Designing a nanobody against a Flavobacterium endonuclease

The target was an endonuclease from Flavobacterium, with this sequence: MFQTVGEHNYFVYILTNKSKSVLYIGFTTNLKDRLHFHQNQEAHSKSFTARYNCFYLIYWEHYTDVQLAIDRETQLKKWSRIKKDDLINKINPDWRFLNEEI

The starting nanobody had this sequence: QVQLVESGGGLVQAGGSLRLSCAASESISSFLNMGWFRQAPGPEREFVATILLFDDTTYYRNSVKGRFTISRDNAKNTVYLQMNNMKPEDTAVYYCAASNQGFPDGPEFYQYWGQGTQVTVSS

In silico complex, binder last:
């Protein structure tokens, strides 16, 4: 079960497309709302997630300190694809789409 | 069944040092992160430090930055908290915790907990 904790909730997350060929790393204060936003973008949106249909949550981290979350997002964005895959394989080895589980 | 056992707590004078150990019954590399929380009189366990076991990234509560260091030894299945320049406000029961999900700094996201070890800092 996914729950917020107190007033300060920050999430660093990874989305993928259906074929699992593309990864997107994001940061948000409300993961459920953000996933709905990604899924409901207009067809002509210029965002990465709309362009590549990156709507499927495969990994997330929850922080109560915003600076920790920002630092982590920055770190993950610098990682190679292989290192990101290794992290996902450790936590979510089946690469399941977690959207309905949060 | 995962078990975490803390040791190294005790009484220390202000300005002194202690090292806490948390031994796991399984390989610690099977977790995403391990951390230390503490509970002084009051309702909540407060975050102290965490280490992300995939890449050794460490995070600290601001009040302990520069004084406390979290580290690990995979061969011993152990995570450590080195506490230097201790202050009376560091007095608490210290808990080791581990998580197989995300990297929250809140205690409610940790699945495995030790029994706690008392740390008391005298003036």
């Amino acid at each position: 079960m996914f729950q917020t904790v107190g007033e300060h909730n920050y999430f660093v997350y990874i989305l993928t497309n259906k074929s699992k060929s593309v990864l997107y790393i994001g940061f948000t204060t409300n993961l459920k709302d953000r996933l709905h936003f990604h899924q409901n973008q207009e067809a002509h949106s210029k965002s990465f997630t709309a362009r590549y249909n990156c709507f499927y949550l495969i990994y997330w981290e929850h922080y109560t300190d915003v600076q920790l979350a920002i630092d982590r997002e920055t770190q993950l964005k610098k990682w190679s694809r292989i290192k990101k895959d290794d992290l996902i394989n450790k936590i979510n080895p089946d690469w399941r789409f977690l959207n309905e589980e949060i | 069944q995962v078990q975490l056992v803390e040791s190294g707590g005790g009484l220390v004078q202000a300005g002194g040092s202690l090292r806490l150990s948390c031994a796991a019954s399984e390989s610690i590399s099977s977790f995403l992160n391990m951390g230390w929380f503490r509970q002084a009189p009051g309702p909540e366990r407060e975050f102290v430090a965490t280490i992300l076991l995939f890449d050794d990234t460490t995070y600290y509560r601001n009040s302990v930055k520069g004084r406390f260091t979290i580290s690990r030894d995979n061969a011993k299945n152990t995570v450590y908290l080195q506490m230097n320049n201790m202050k009376p406000e560091d007095t608490a029961v210290y808990y080791c915790a581990a998580s197989n999900q995300g990297f929250p700094d809140g205690p409610e996201f940790y699945q495995y907990w030790g029994q706690g070890t008392q740390v008391t800092v005298s003036s």

All structures and outcomes here were computed predictions about the interface, and none was checked by experiment.

1. The first design made the substitution F109S in the binder's CDR3. The starting nanobody could not be placed reliably on the target, so Phe109 had no contacts we could assign. Trading its ring for a small polar side chain was predicted to be tolerated, with no real change. The placement remained uncertain, and the starting nanobody stayed as the parent sequence.

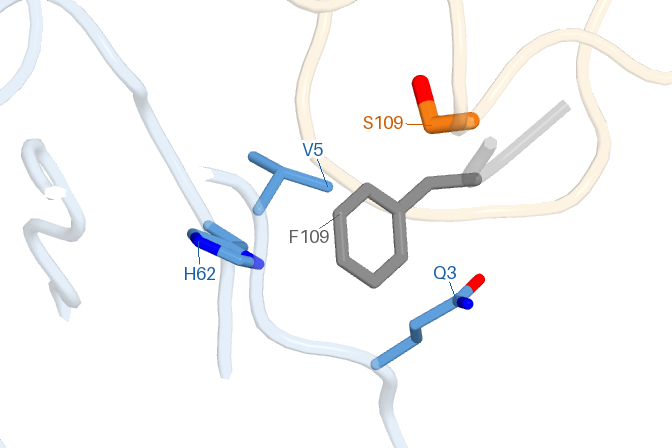
Binder substitution F109S, with the old side chain in gray, the new one in orange, and target residues Gln3, Val5 and His62 in blue. Here and below, any dashes link polar atoms that lie close in one sampled model; the text follows the consensus of the predictions, so the two can differ.

2. At the same position, still without defined partners, F109E introduced a negative charge. This was predicted to be damaging. No dependable binding geometry emerged to explain why glutamate fared worse than serine, and Phe109 was kept.

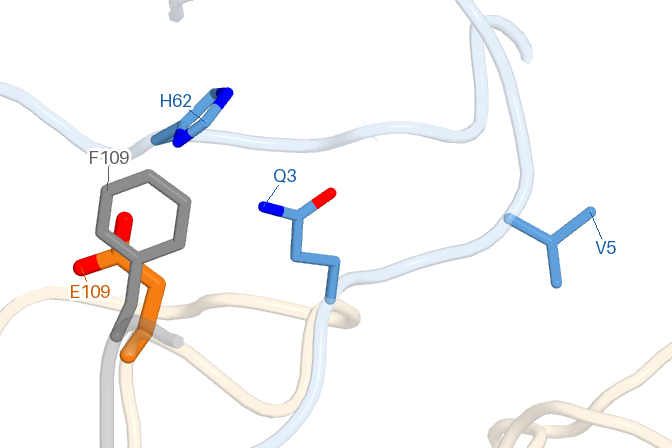
Binder substitution F109E, with target residues Gln3, Val5 and His62.

3. In CDR1, L32F put an aromatic ring in place of Leu32, whose contacts were likewise undefined. The substitution was predicted to be advantageous. The nanobody now took up a credible position, with its Phe32 resting against the target's strand residue Glu61. The broader side chain may have covered this surface better than leucine could. L32F entered the parent sequence.

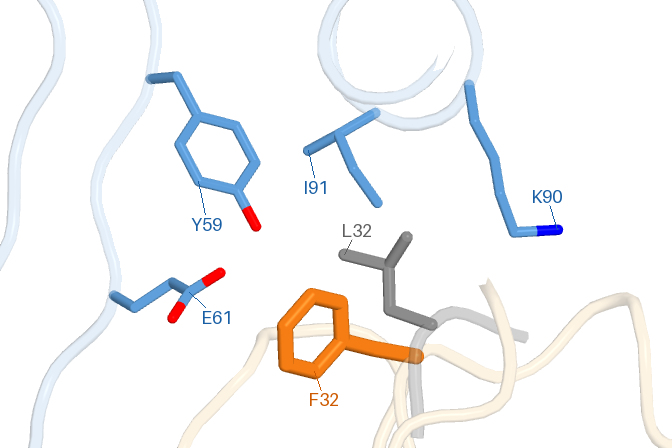
Binder substitution L32F, with target residues Tyr59, Glu61, Lys90 and Ile91.

4. Next came L52Q in CDR2, where the binder's Leu52 only grazed the target's Tyr63 and Arg72. The prediction was that this would be damaging. With glutamine, the complex could no longer be modelled with confidence. Leucine may have supplied a useful nonpolar surface or supported its loop despite making so little contact, and it stayed.

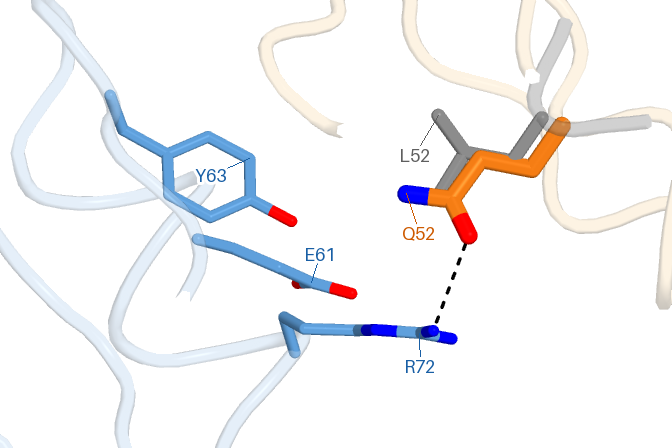
Binder substitution L52Q, with target residues Glu61, Tyr63 and Arg72.

5. Further along CDR2, F54T replaced a ring that lay against the target's Trp79, Asp86, Leu87 and Lys90. It was predicted to be severely damaging, and the binder lost its defined placement. A short, polar threonine probably could not span the surface formed by tryptophan, leucine and the carbon chain of lysine. The parent sequence kept Phe54.

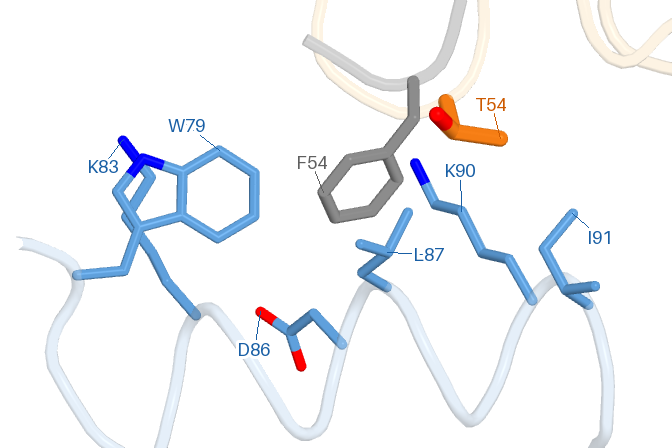
Binder substitution F54T, with target residues Trp79, Lys83, Asp86, Leu87, Lys90 and Ile91.

6. Back in CDR1, F32K put a positive charge where the binder's Phe32 leaned on the target's Glu61. Lysine was predicted to be damaging and was not retained. You might have expected a salt bridge, but no reliable arrangement appeared. Since both leucine and lysine fell short of phenylalanine, a flat ring seemed to suit this position better than an aliphatic chain or a complementary charge.

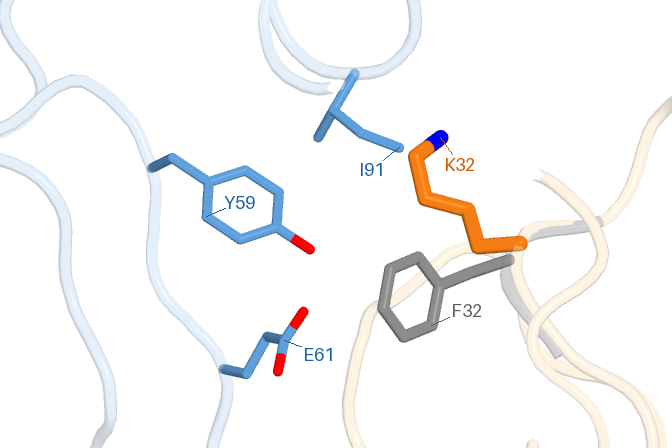
Binder substitution F32K, with target residues Tyr59, Glu61 and Ile91.

7. In CDR3, G102P replaced a glycine that made only glancing contact with the target's Glu61 and His62. This design was predicted to be advantageous. The binder's Pro102 nestled against the target's Glu61 and Ile91, and its backbone formed a hydrogen bond with that of the target's His62. Proline adds nonpolar surface and restricts the backbone, so it may have held the loop in a shape suited to the target's strand. G102P was carried forward.

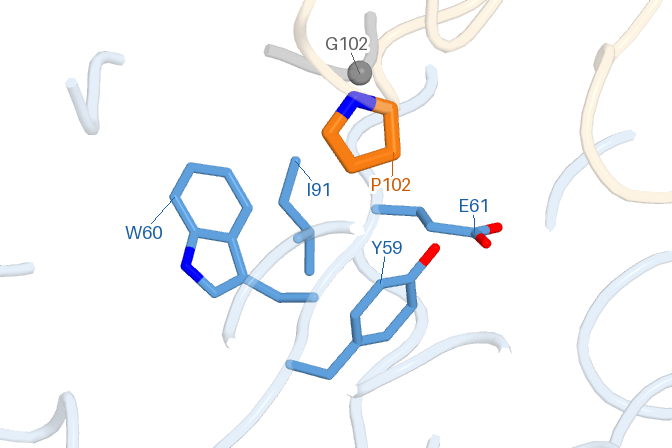
Binder substitution G102P, with target residues Tyr59, Trp60, Glu61 and Ile91.

8. The substitution D55E lengthened a CDR2 side chain by one methylene group. The binder's Asp55 had formed a salt bridge with the target's Arg72 and touched its Trp79. The change was predicted to be strongly damaging. Glu55 preserved both interactions, but the neighbouring binder residue Phe54 came away from the target's Trp79 and Asp86. Accommodating the longer acid probably displaced that ring, so even a conservative substitution could carry a cost next door. Asp55 remained.

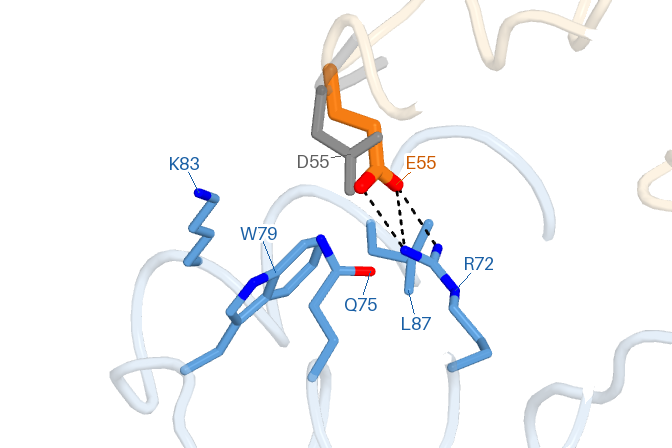
Binder substitution D55E, with target residues Arg72, Gln75, Trp79, Lys83 and Leu87.

9. This design combined S29Q in CDR1 with D55H in CDR2. The backbone of the binder's Ser29 had hydrogen-bonded to the target's Lys90, while its Asp55 engaged the target's Arg72 and Trp79. Together they were predicted to be highly damaging, and neither was kept. No trustworthy complex remained to inspect. Removing the negative charge opposite Arg72 was a plausible cause, although the effect of S29Q could not be separated out.

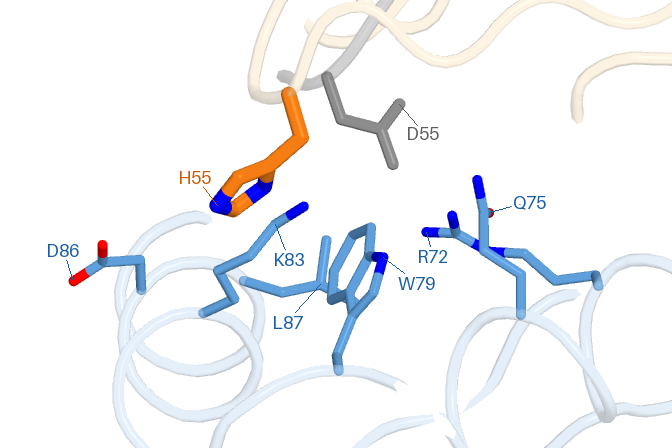
Binder substitution D55H, with target residues Arg72, Gln75, Trp79, Lys83, Asp86 and Leu87.

10. Another pair joined T57Q in CDR2 with P102H in CDR3. The binder's Thr57 had hydrogen-bonded to the target's Gln75, and its Pro102 had met the target's Glu61, Ile91 and His62 backbone. The combination was predicted to be severely damaging, leaving the parent sequence unchanged. The binder's position became uncertain. Glutamine may have been too long for the existing hydrogen bond, or histidine may have loosened the loop, but neither was tested alone.

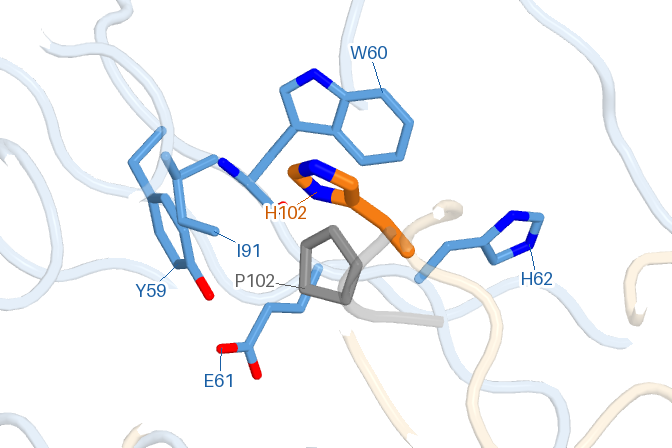
Binder substitution P102H, with target residues Tyr59, Trp60, Glu61, His62 and Ile91.

11. With P102N, only the proline changed, at its site beside the target's Glu61, His62 and Ile91. Asparagine was predicted to be damaging. It kept the backbone bond to His62, touched the target's Trp60 and Glu61, and added a hydrogen bond to the Trp60 backbone. However, it no longer reached Ile91, and the binder's Phe32 lost contact with the target's Leu87. The extra polar bond apparently did not make up for proline's nonpolar contact and rigidity, and Pro102 stayed.

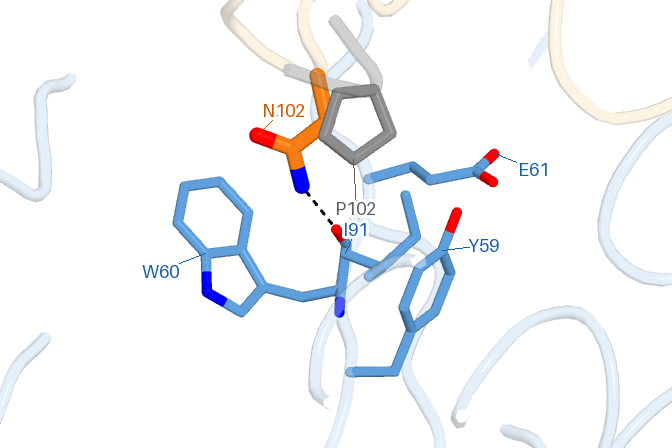
Binder substitution P102N, with target residues Tyr59, Trp60, Glu61 and Ile91.

12. Elsewhere in CDR3, E108K reversed the charge of a residue that sat against the target's Val5. The reversal was predicted to be strongly advantageous. Lys108 itself hardly reached Val5, but the binder's Phe103 and Phe109 both gained contact with the target's Phe2. With no salt bridge from the lysine, the benefit seemed indirect, perhaps because the loop settled differently against the target's N-terminal segment. E108K joined the parent sequence.

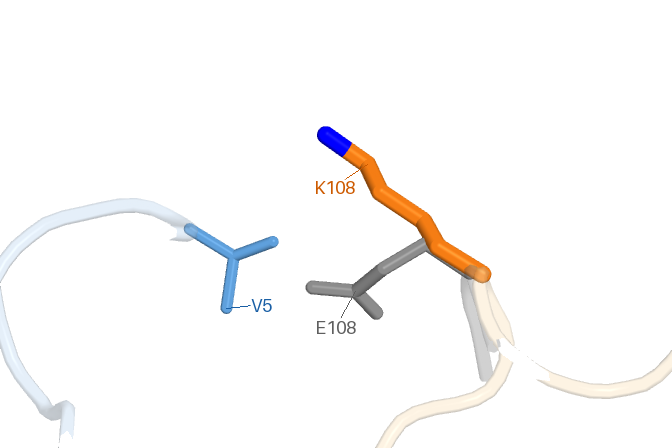
Binder substitution E108K, with target residue Val5.

13. The substitutions Q101R and Q111K each added a positive charge to CDR3. The binder's Gln101 had just brushed the target's Ile91, and its Gln111 had no lasting partner on the target. This pair was predicted to be damaging and was dropped. Arg101 only skimmed the target's Trp60 and Ile91, Lys111 found no steady contact, and the binder's Phe103 parted from the target's Glu61. Either substitution could have disturbed the loop, which suggested that positive charge was no general benefit in CDR3.

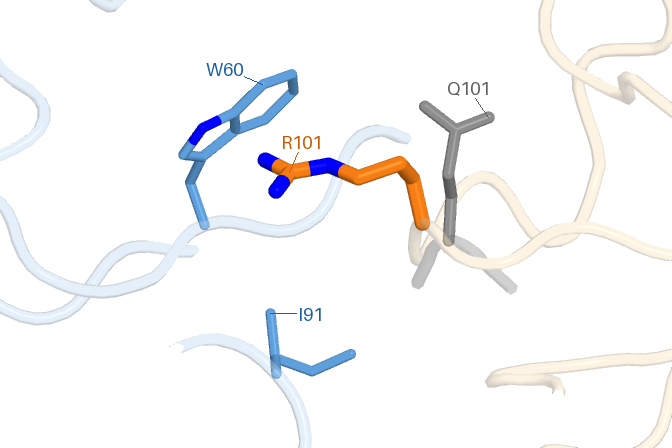
Binder substitution Q101R, with target residues Trp60 and Ile91.

14. Here Y59F removed a hydroxyl in CDR2, while F103Y added one in CDR3. The binder's Tyr59 had rested on the target's Tyr63 and Leu68, and its Phe103 on the target's Phe2, Trp60, Glu61 and His62. The pair was predicted to be advantageous, and both were carried forward. Phe59 kept its partners and also reached the target's Arg72. Tyr103 lay against the target's Gln3, Trp60 and His62, hydrogen-bonding to Trp60 and the Gln3 backbone. The binder's Thr57 gained a hydrogen bond to Arg72 and close contact with the target's Gln75. Meanwhile, its Phe109 shifted from the target's Phe2 to Gln3, and its Pro102 left the target's Tyr59. Each ring may have matched its surroundings better, but neither substitution could be credited alone.

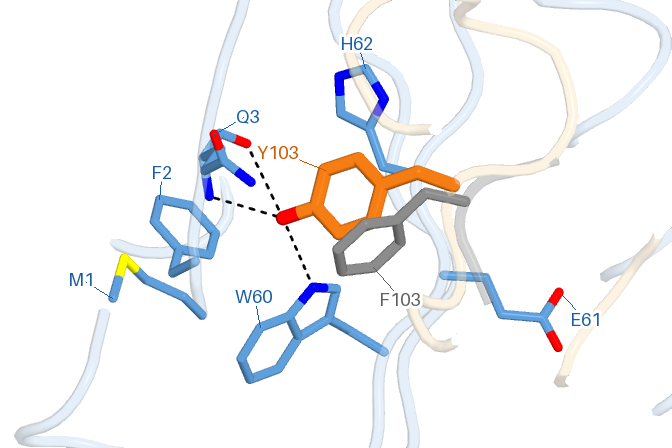
Binder substitution F103Y, with target residues Met1, Phe2, Gln3, Trp60, Glu61 and His62.

15. In CDR2, L52E placed an acid where the binder's Leu52 lightly touched the target's Tyr63 and Arg72. It was predicted to be highly damaging. Glu52 formed a salt bridge with Arg72 but also sat near the target's negatively charged Glu61. The binder's Thr57 lost its bond to Arg72 and its packing with the target's Gln75, and its Pro102 lost the backbone bond to the target's His62. New contacts from Pro102 and Tyr103 to the target's Tyr59 and Glu61, respectively, did not compensate. Repulsion and competition for Arg72 probably contributed, and the earlier glutamine result also pointed to a nonpolar preference. Leu52 was retained.

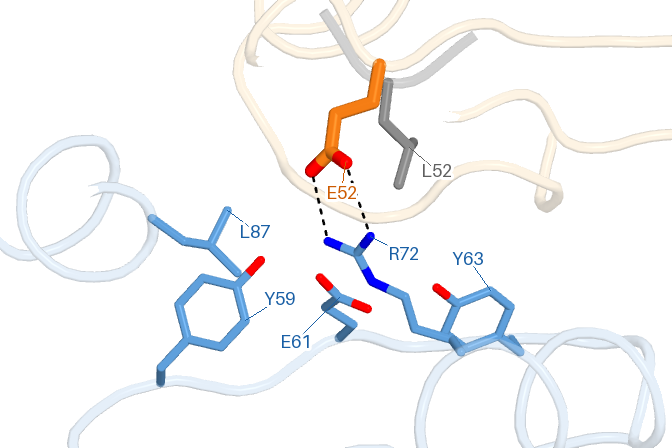
Binder substitution L52E, with target residues Tyr59, Glu61, Tyr63, Arg72 and Leu87.

16. In CDR1, S30E replaced a serine that had no persistent contact with the target. Glutamate was predicted to be damaging, so Ser30 stayed. The new side chain found no stable partner either, and the contacts did not explain the result.

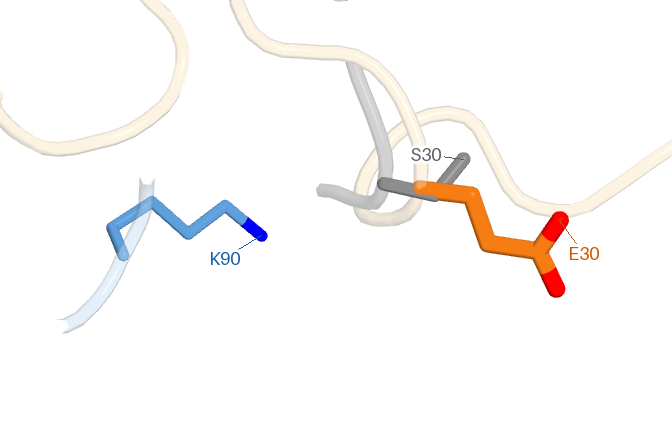
Binder substitution S30E, with target residue Lys90.

The best design overall was design 14, carrying L32F, Y59F, G102P, F103Y and E108K. Its predicted interface was confident and far better than that of the starting nanobody.

Its sequence was: QVQLVESGGGLVQAGGSLRLSCAASESISSFFNMGWFRQAPGPEREFVATILLFDDTTFYRNSVKGRFTISRDNAKNTVYLQMNNMKPEDTAVYYCAASNQPYPDGPKFYQYWGQGTQVTVSS

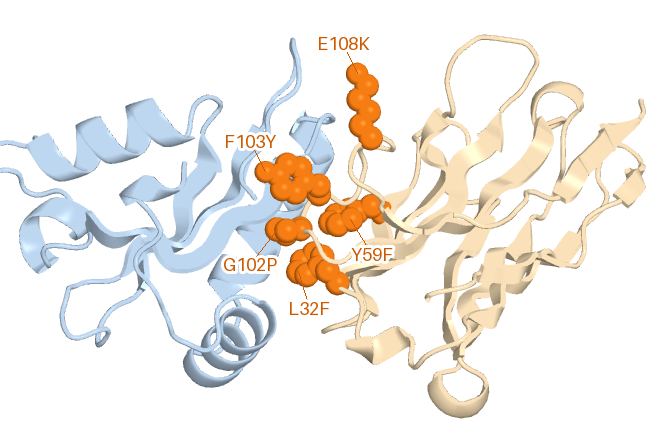
The whole final complex, with the target in pale blue, the binder in pale orange, and side chains that differ from the start as orange spheres.

So what did this target want from a binder? Along its strand from Trp60 to Tyr63, the predictions favored rings. The binder's Phe32 covered the target's Glu61 and nearby Ile91, its Pro102 paired with the target's His62 backbone, and its Pro104 met the target's Tyr63. The binder's Tyr103 and Phe109 engaged the target's N-terminal segment, where lysine was preferred to glutamate at binder position 108. Around the helices, the predictions favored aromatic side chains: binder Phe54 against target Trp79 and Leu87, and binder Phe59 against target Leu68, which the framework's Phe47 also touched.

Short polar side chains completed the modelled interface. Binder Asp55 paired with target Arg72, binder Thr57 bonded to target Arg72 and Gln75, and binder Asp105, which was never varied, bonded to target Thr64 and Asp65. On the binder, the predictions favored keeping position 52 nonpolar and the acid at 55 short. They went against removing the rings at 32, 54 or 102, placing glutamate at 30 or 109, and adding positive charges at 101 and 111 together.